A binder for this site on the GAF domain-containing protein from Caulobacter vibrioides had to solve a mixed chemical problem. Loops rich in glycine, alanine and cysteine offered exposed backbone and few large side chains to grip, while nearby leucines and isoleucines lay among charged residues. A nanobody had to fit the nonpolar surface while accommodating the polar groups around it.

Target sequence: MLNPLYAPGGRPGHLALVTVAGFAARAEGRLFDDPQGRRPGLGARRHAFRNSAPPSDISRRPRYIRAMAEAFNDITLSADKATRYAEVADEIASVLDGEPNLTARMATVASMLANSFDSYFWAGFYVVDPTKERELVVGPYQGTLGCLRIAFGRGVCGAAAATGQTQLVPDVHAFPGHIACDGRSQSEIVVPVFDPDGRLIAVFDVDSDKPAAFDEIDQAWLEKILKATFG

Starting nanobody sequence: QVQLQESGGGLVQAGGSLRLSCAASGSNDLIIYMGWYRQAPGKQRELLASIQITGKTYYADSVKDRFTISRDNAKNTVYLQINSLKPEDTAVYYCNSDARDRDGYDDEYWGQGTQVTVSS

Modelled complex:
Amino acid sequence: MLNPLYAPGGRPGHLALVTVAGFAARAEGRLFDDPQGRRPGLGARRHAFRNSAPPSDISRRPRYIRAMAEAFNDITLSADKATRYAEVADEIASVLDGEPNLTARMATVASMLANSFDSYFWAGFYVVDPTKERELVVGPYQGTLGCLRIAFGRGVCGAAAATGQTQLVPDVHAFPGHIACDGRSQSEIVVPVFDPDGRLIAVFDVDSDKPAAFDEIDQAWLEKILKATFG
Amino acid sequence: QVQLQESGGGLVQAGGSLRLSCAASGSNDLIIYMGWYRQAPGKQRELLASIQITGKTYYADSVKDRFTISRDNAKNTVYLQINSLKPEDTAVYYCNSDARDRDGYDDEYWGQGTQVTVSS
């Protein structure tokens, strides 16, 4: 558990772009933690986000601003991150319930994750191009202009595609063959995405402008969310 | 392949100004991104300013009130205007680019660097 979670950074520009692209489809879904299955309508989905009781059971209210215990801050921020991922995973499942369209699912996942974590400077999918041998093409994303096409084996995304394994990169400048489509990128995690038959369909790429922004908590939760959403 | 050539560095008094230029040549690839970095002796290379093909710019907090990035698409050239120079701005300044070929693949390119020295 190595990732210190930073205070909120600015993400103002990407939110406006998301609202222009369109709105969530009318869909209902379960991802990880909806044991009752008796969910109210779409208006209650925002209330269902509150059903996780984030203010009362999460230390992310002023407690993580404690100046006295840096080691405790690191542990507290790690627990807050895992709790936040669990909340976002449940929200993603609720929003996508009943939605079969792959593009809509990818766009929703990218938007909700990017808007939930300040460390997410860029988040999006690179989709396997079925018309090309071992090539990725940019899919739905949040952030500044991304790369367009990435060969398997090239860069962090290409490595994730070629190996089928999550690439957790604490310093992109030390990664051989890294391609920076935005020079602000400092650290990166790329998670391969598989369909129900176990075939690679995409990679999910997250860049941060902070060094070592991602750790095993991010990896475990992203793998879980993507498996539940696309697997 | 894209070649990047920096110019405009030199010796300048504190409080002075320089305009650095980065000319891109040697390819018909589309310039997606141009950035300026600097590296002082014993320090890590740091991003100062960048401009994407969309026109979106970025400035590091350390320089945002003093540096201005601009471009001339007709000349395939990006400029960095560096004003109110301080001795701590002394460094080698590097141009960096992301260029996209006709098949949609990006590659990263670096210039050789230009020295900026600010005397007190």
């Amino acid at each position: 558990m190595l990732n210190p979670l930073y205070a909120p950074g600015g993400r103002p520009g990407h939110l406006a772009l998301v609202t222009v692209a369109g709105f969530a489809a009318r869909a209902e879904g379960r991802l990880f933690d909806d044991p009752q299955g008796r969910r109210p309508g779409l208006g209650a989905r925002r209330h269902a986000f509150r059903n996780s009781a984030p203010p009362s059971d999460i230390s992310r209210r002023p407690r993580y601003i404690r100046a006295m215990a840096e080691a405790f801050n690191d542990i507290t921020l790690s627990a807050d991150k895992a709790t936040r991922y669990a909340e976002v995973a449940d929200e993603i499942a609720s929003v996508l319930d009943g939605e079969p369209n792959l593009t809509a699912r990818m766009a929703t996942v990218a938007s909700m994750l990017a808007n939930s974590f300040d460390s997410y400077f860029w988040a999006g999918f690179y989709v396997v191009d079925p018309t090309k041998e071992r090539e990725l093409v940019v899919g739905p994303y949040q952030g500044t202009l991304g790369c367009l096409r990435i060969a398997f084996g090239r860069g962090v995304c290409g490595a994730a595609a070629a190996t089928g394994q999550t690439q957790l990169v604490p310093d992109v400048h030390a990664f051989p063959g890294h391609i920076a489509c935005d020079g602000r990128s400092q650290s990166e995690i790329v998670v391969p995405v598989f369909d129900p038959d176990g075939r690679l369909i995409a990679v999910f790429d997250v860049d941060s402008d902070k060094p070592a922004a991602f750790d095993e908590i991010d990896q475990a939760w992203l793998e879980k969310i993507l498996k539940a959403t696309f697997g | 392949q894209v070649q990047l050539q920096e110019s405009g560095g030199g010796l300048v008094q504190a409080g002075g100004s320089l305009r650095l230029s980065c000319a891109a040549s040697g390819s018909n690839d589309l310039i997606i991104y141009m950035g300026w970095y600097r590296q002082a002796p014993g320090k890590q290379r740091e991003l100062l300013a960048s401009i994407q093909i969309t026109g979106k710019t970025y400035y590091a907090d350390s320089v945002k009130d003093r540096f201005t990035i601009s471009r001339d698409n007709a000349k395939n050239t990006v400029y960095l205007q560096i004003n109110s120079l301080k001795p701590e701005d002394t460094a080698v300044y590097y141009c960096n680019s992301d260029a996209r070929d006709r098949d949609g693949y990006d590659d990263e390119y670096w210039g050789q660097g230009t020295q900026v020295t600010v005397s007190s």

Residues are numbered sequentially along each chain, without an antibody numbering scheme. In the starting design, the nanobody's CDR3 loop ran along target G146 to A151 and also reached E135 and R154. Binder Y33 in CDR1, L47 in the framework and Y58 in CDR2 covered the target loop from D182 to R184. All structures and binding changes described here came from computation and were not checked by experiment.

## Mutant 1: positions 100, 104 and 107

Three CDR3 substitutions were combined: R to L at position 100, G to V at position 104 and D to N at position 107. Binder R100 had contacted target G146 and L148, G104 had paired with the backbone of target R149, and D107 had formed a salt bridge with target R154. The result was a large predicted loss, and the starting design was retained. The mutant could not be placed reliably on the target, and no single substitution could be blamed.

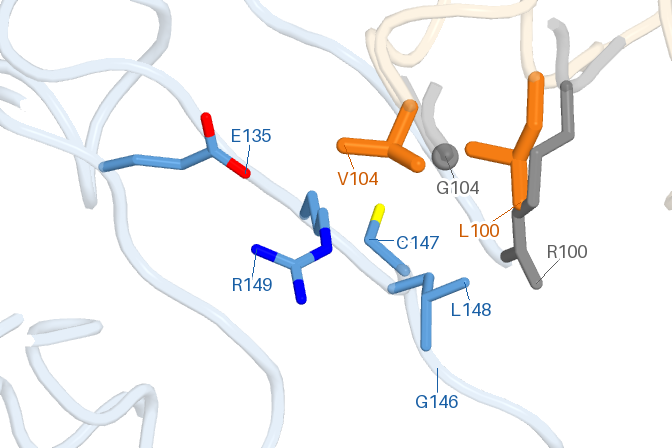
G to V at 104 and R to L at 100 are laid onto the earlier pose near target G146, L148 and R149, with old side chains gray, new ones orange and target residues blue. Dashes in these pictures mark polar contacts in a single prediction; the description keeps to bonds found in a majority of the models.

## Mutant 2: position 98

The substitution of D to N at position 98 altered a CDR3 residue that only grazed target A180 and C181. This mutant was predicted to bind more tightly and became the best design so far. N98 hydrogen-bonded to the backbone of target A180, and binder D106 gained a hydrogen bond to the backbone of target L148. A neutral amide probably suited this uncharged patch better than a carboxylate, which is costly to remove from water.

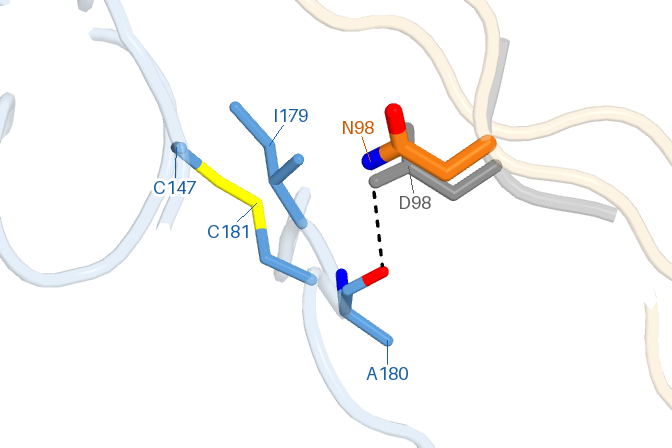
D to N at 98 is shown with target C147, I179, A180 and C181.

## Mutant 3: position 100

Changing R to Q at position 100 replaced the CDR3 arginine that hydrogen-bonded to the backbone of target G146 and lay against L148. The calculation disfavored this substitution, and it was dropped. Q100 still touched target L148 but lacked the hydrogen bond, and binder D106 lost its contact with target C181. Glutamine may have been too short to reach the same backbone group.

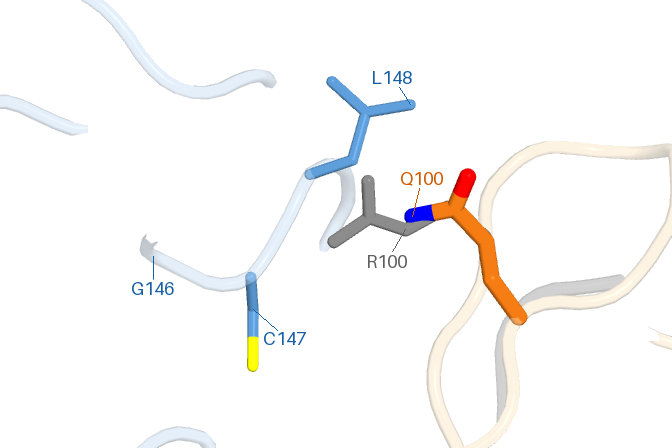
R to Q at 100 is shown with target G146, C147 and L148.

## Mutant 4: position 52

In CDR2, Q to F at position 52 replaced a residue that brushed target T144, L145, C181 and D182. Predicted affinity was essentially unchanged, so Q52 stayed. F52 rested on target D182 and the nanobody shifted. Binder Y33 gained contacts with target A180 and C181, and binder E108 with A180, while binder D106 lost its hold on target L148 and C181. These changes may have offset one another.

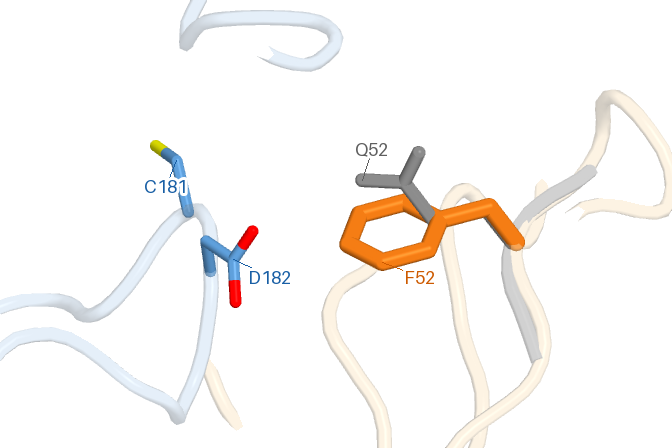
Q to F at 52 appears beside target C181 and D182, with the old binder laid onto the new pose.

## Mutant 5: positions 56, 105 and 108

This mutant combined K to S at position 56 in CDR2 with Y to F at position 105 and E to W at position 108 in CDR3. K56 had touched target T144, and E108 had only skimmed target H178 to A180. Y105 had lain against target E135, R149, I150 and A151, with a hydrogen bond to E135.

The combination gave a predicted gain, and all three substitutions were carried forward. S56 made no lasting contact, F105 kept the ring's packing without the hydrogen bond, and W108 settled against target A180 and G183. Replacing a charge with nonpolar surface at 108 may have helped, but the contributions were not separated.

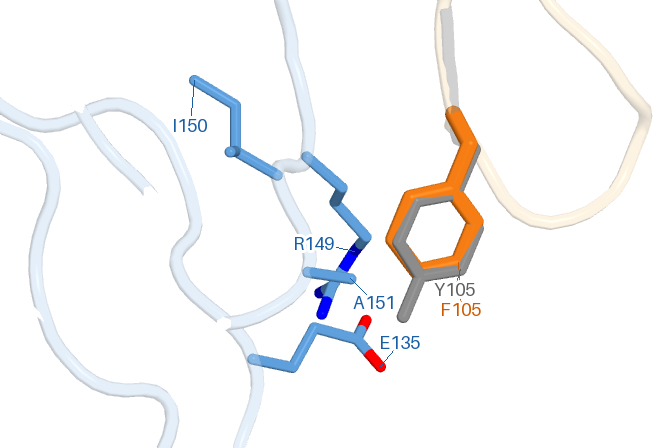
Y to F at 105 is shown with target E135, R149, I150 and A151.

## Mutant 6: position 107

The substitution of D to R at position 107 reversed the charge of the CDR3 residue paired with target R154. The calculation showed little preference, and D107 was retained. R107 found no stable partner, the pose shifted, and binder N98 lost its hydrogen bond to target A180. The salt bridge apparently contributed little overall, as is common when water competes for both charges.

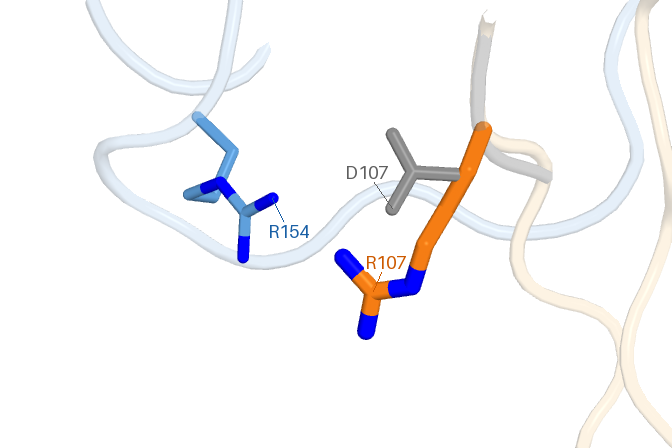
D to R at 107 appears beside target R154, with the old binder laid onto the new pose.

## Mutant 7: position 104

Changing G to N at position 104 added a side chain where the CDR3 backbone hydrogen-bonded to that of target R149. The mutant was predicted to bind about as well as the best design so far and was not adopted. N104 preserved the backbone bond and touched target L148 and R149, while binder D106 lost contact with target C181. Glycine therefore did not appear essential.

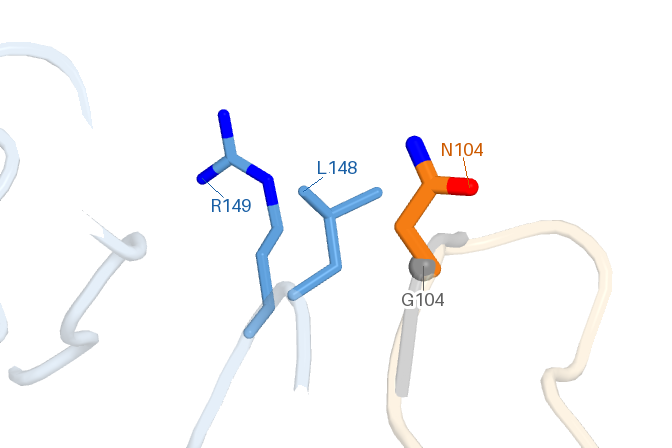
G to N at 104 is shown with target L148 and R149.

## Mutant 8: position 100

The substitution of R to Q at position 100 recurred, now alongside S56, F105 and W108. The arginine had still been bonded to the backbone of target G146 and resting on L148. The change was again expected to reduce affinity, and R100 stayed. Glutamine kept only the L148 contact, and binder W108 came away from target G183. The same result in both backgrounds supported a role for arginine's hydrogen bond.

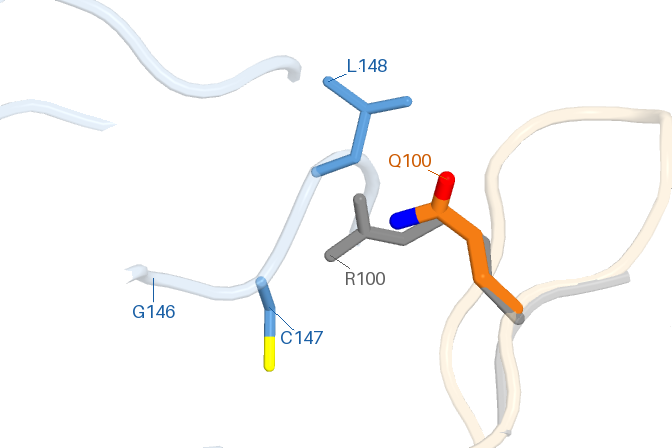
R to Q at 100 is drawn beside target G146, C147 and L148.

## Mutant 9: positions 33, 58 and 100

Every CDR was altered, with Y to D at position 33, Y to E at position 58 and R to F at position 100. Y33 had covered target D182 and G183 and hydrogen-bonded to the G183 backbone. Y58 had rested on target R184, and R100 had engaged target G146 and L148.

The calculation strongly disfavored this mutant, which was discarded. It yielded no dependable pose. Lost aromatic packing and a new negative charge near target D182 were plausible causes, but could not be distinguished from the removal of R100.

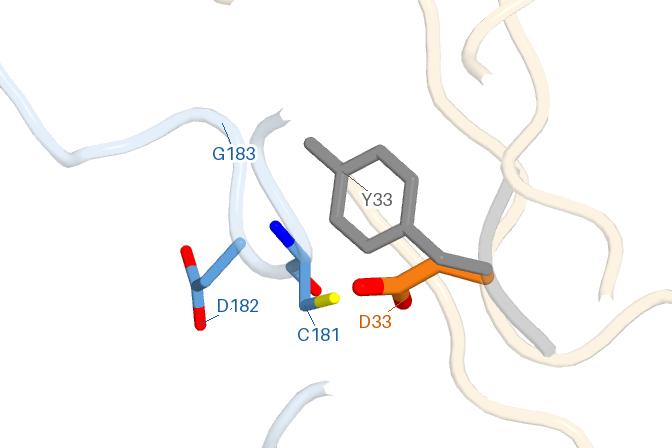
Y to D at 33 is laid onto the earlier pose beside target C181, D182 and G183.

## Mutant 10: position 104

The substitution of G to E at position 104 again replaced the glycine paired with the backbone of target R149. This mutant was predicted to bind much more weakly, so G104 remained. The pose shifted and E104 held no consistent contact, forfeiting the backbone bond. Binder D106 traded packing against target C181 for L148, and binder W108 lost target G183. Since asparagine had been tolerated, glutamate's charge or extra length was the likely difficulty.

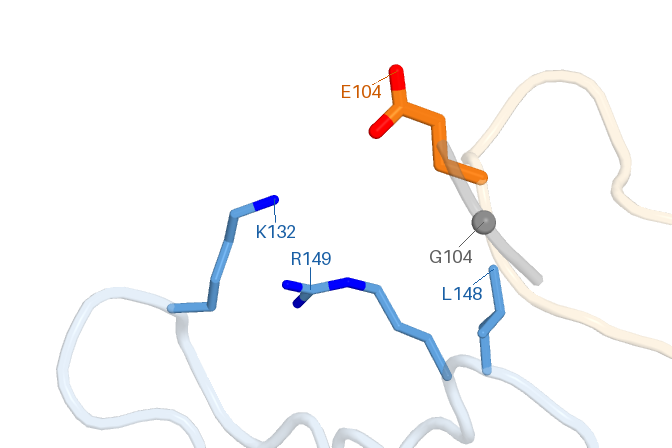
G to E at 104 is shown with target K132, L148 and R149.

## Mutant 11: position 108

Changing W to V at position 108 shrank the CDR3 side chain lying against target A180 and G183. There was no appreciable predicted change, and W108 was kept. V108 touched target I179 instead, and binder D106 lost its hydrogen bond to target L148. A small nonpolar side chain apparently served about as well as the large ring.

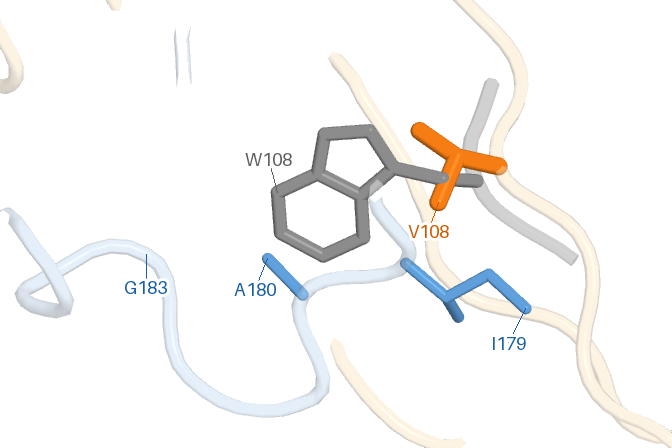
W to V at 108 is shown with target I179, A180 and G183.

## Mutant 12: positions 52, 98 and 108

This mutant joined Q to F at position 52, N to F at position 98 and W to V at position 108. Q52 had made only glancing contacts, N98 had bonded to target A180 and touched C181, and W108 had covered target A180 and G183.

A large predicted loss followed, and none was kept. No trustworthy pose emerged. Because the substitutions at 52 and 108 had each been neutral alone, crowding by F98 was a reasonable suspect, although an effect of the combination could not be excluded.

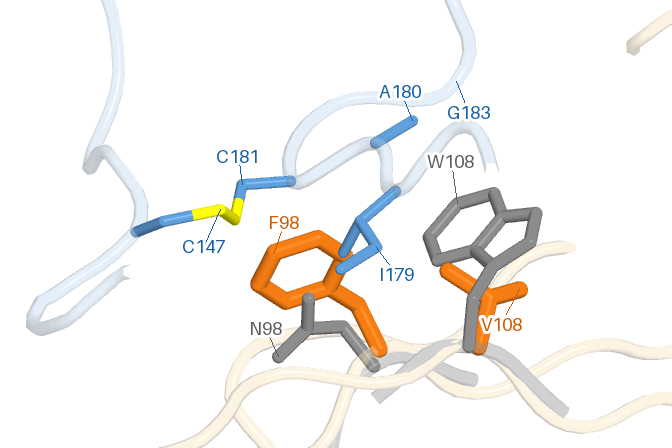
W to V at 108 and N to F at 98 are laid onto the earlier pose near target I179, A180, C181 and G183.

## Mutant 13: position 105

The substitution of F to L at position 105 exchanged the CDR3 ring lying against target E135, R149, I150 and A151 for a branched side chain. It was expected to reduce affinity, and F105 stayed. Leucine touched the same residues, perhaps less fully than a flat ring. Elsewhere, binder D106 gained a backbone bond to target R149 but left C181, and binder W108 left target G183, so the cost may have been partly indirect.

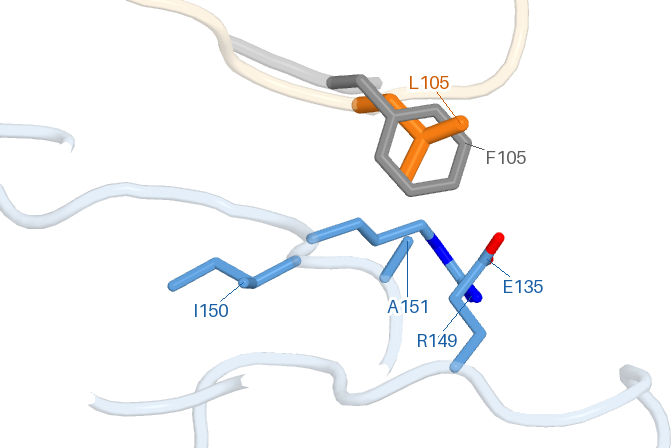
F to L at 105 is shown with target E135, R149, I150 and A151.

## Mutant 14: position 98

Changing N to V at position 98 replaced the amide that hydrogen-bonded to the backbone of target A180 and touched C181. The calculation favored this mutant, which became the best design so far. V98 kept the C181 contact without the hydrogen bond. In a shifted pose, binder I32 reached target C181 and binder T54 reached target L145, although binder W108 lost target G183. The progression from aspartate through asparagine to valine suggested that a compact, nonpolar fit mattered more here than hydrogen bonding.

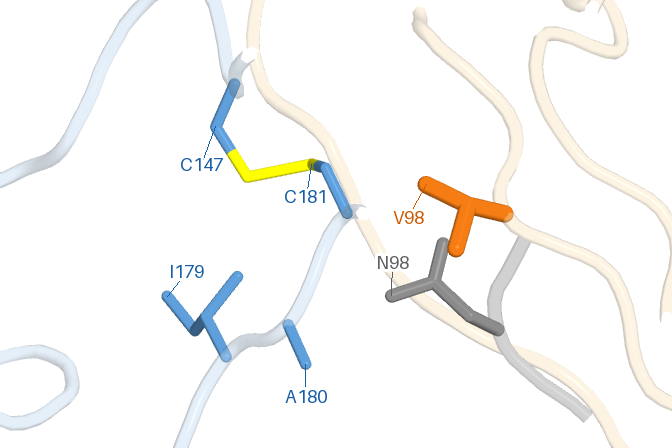
N to V at 98 is shown with target C147, I179, A180 and C181.

## Mutant 15: position 52

The substitution of Q to S at position 52 shortened a CDR2 residue that by now hydrogen-bonded to the backbones of target L145 and C181. Predicted binding stayed about level, and Q52 was retained. S52 had no regular partner, but the pose shifted so that binder Y33 engaged target L145 and C181, possibly compensating. Y33 gave up its hydrogen bond to target G183, and binder T54 lost target L145.

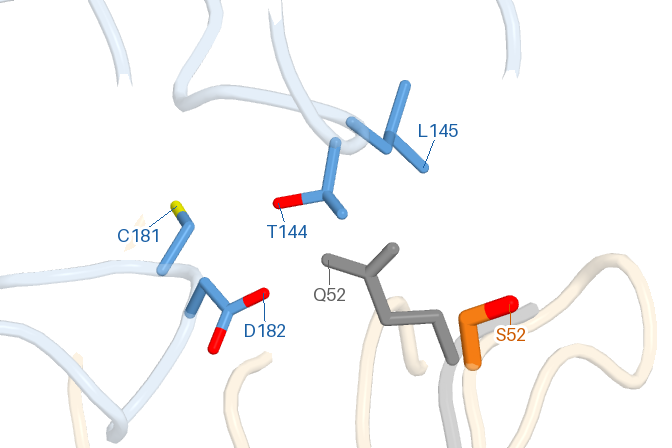
Q to S at 52 is shown with target T144, L145, C181 and D182.

## Mutant 16: position 56

Changing S to A at position 56 removed the hydroxyl from a CDR2 residue with no persistent target contact. The substitution was predicted to be roughly neutral and was not carried forward. Although the pose shifted, A56 also stayed free of steady contact, which probably explained the indifference.

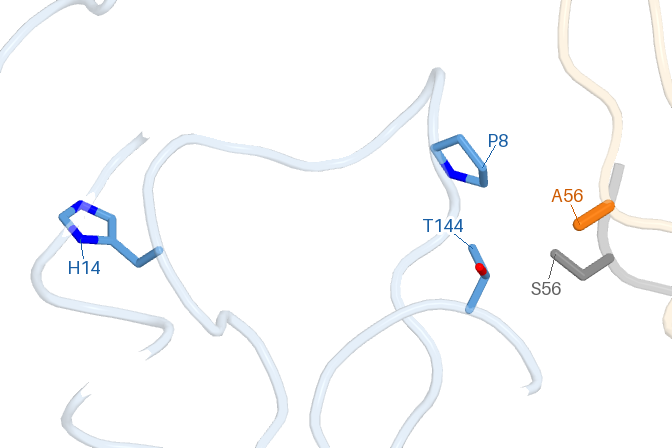
S to A at 56 is shown with target P8, H14 and T144.

## What the predictions favored

The best design overall was mutant 14, which carried S56, V98, F105 and W108. It had a confidently modelled interface and was predicted to bind much more tightly than the starting nanobody.

Final sequence: QVQLQESGGGLVQAGGSLRLSCAASGSNDLIIYMGWYRQAPGKQRELLASIQITGSTYYADSVKDRFTISRDNAKNTVYLQINSLKPEDTAVYYCNSVARDRDGFDDWYWGQGTQVTVSS

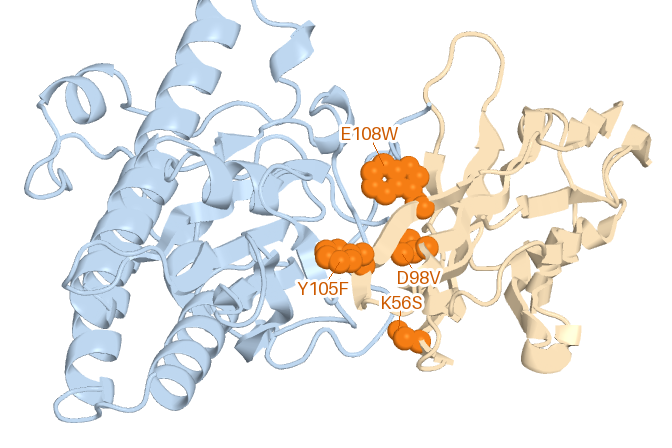
The whole final complex is shown with the target pale blue, the binder pale orange and the side chains that differ from the start as orange spheres.

For this target, the predictions favored a CDR3 with a compact nonpolar residue at 98 against target C181, arginine at 100 reaching the backbone of target G146, and an aromatic ring at 105 over target E135 and R149 to A151. Glycine or asparagine at 104 preserved backbone pairing with target R149. Binder Y33, L47 and Y58 covered target D182 to R184, and binder D106 engaged target C147, L148 and C181, though none of these binder residues was tested alone.

Binder positions 52, 56, 107 and 108 tolerated the single substitutions tried. The calculations argued against aspartate at 98, glutamine at 100, leucine at 105 and especially glutamate at 104. With less certainty, because the evidence came from combined substitutions, they also discouraged a bulky ring at 98 and acidic replacements for the tyrosines at 33 and 58.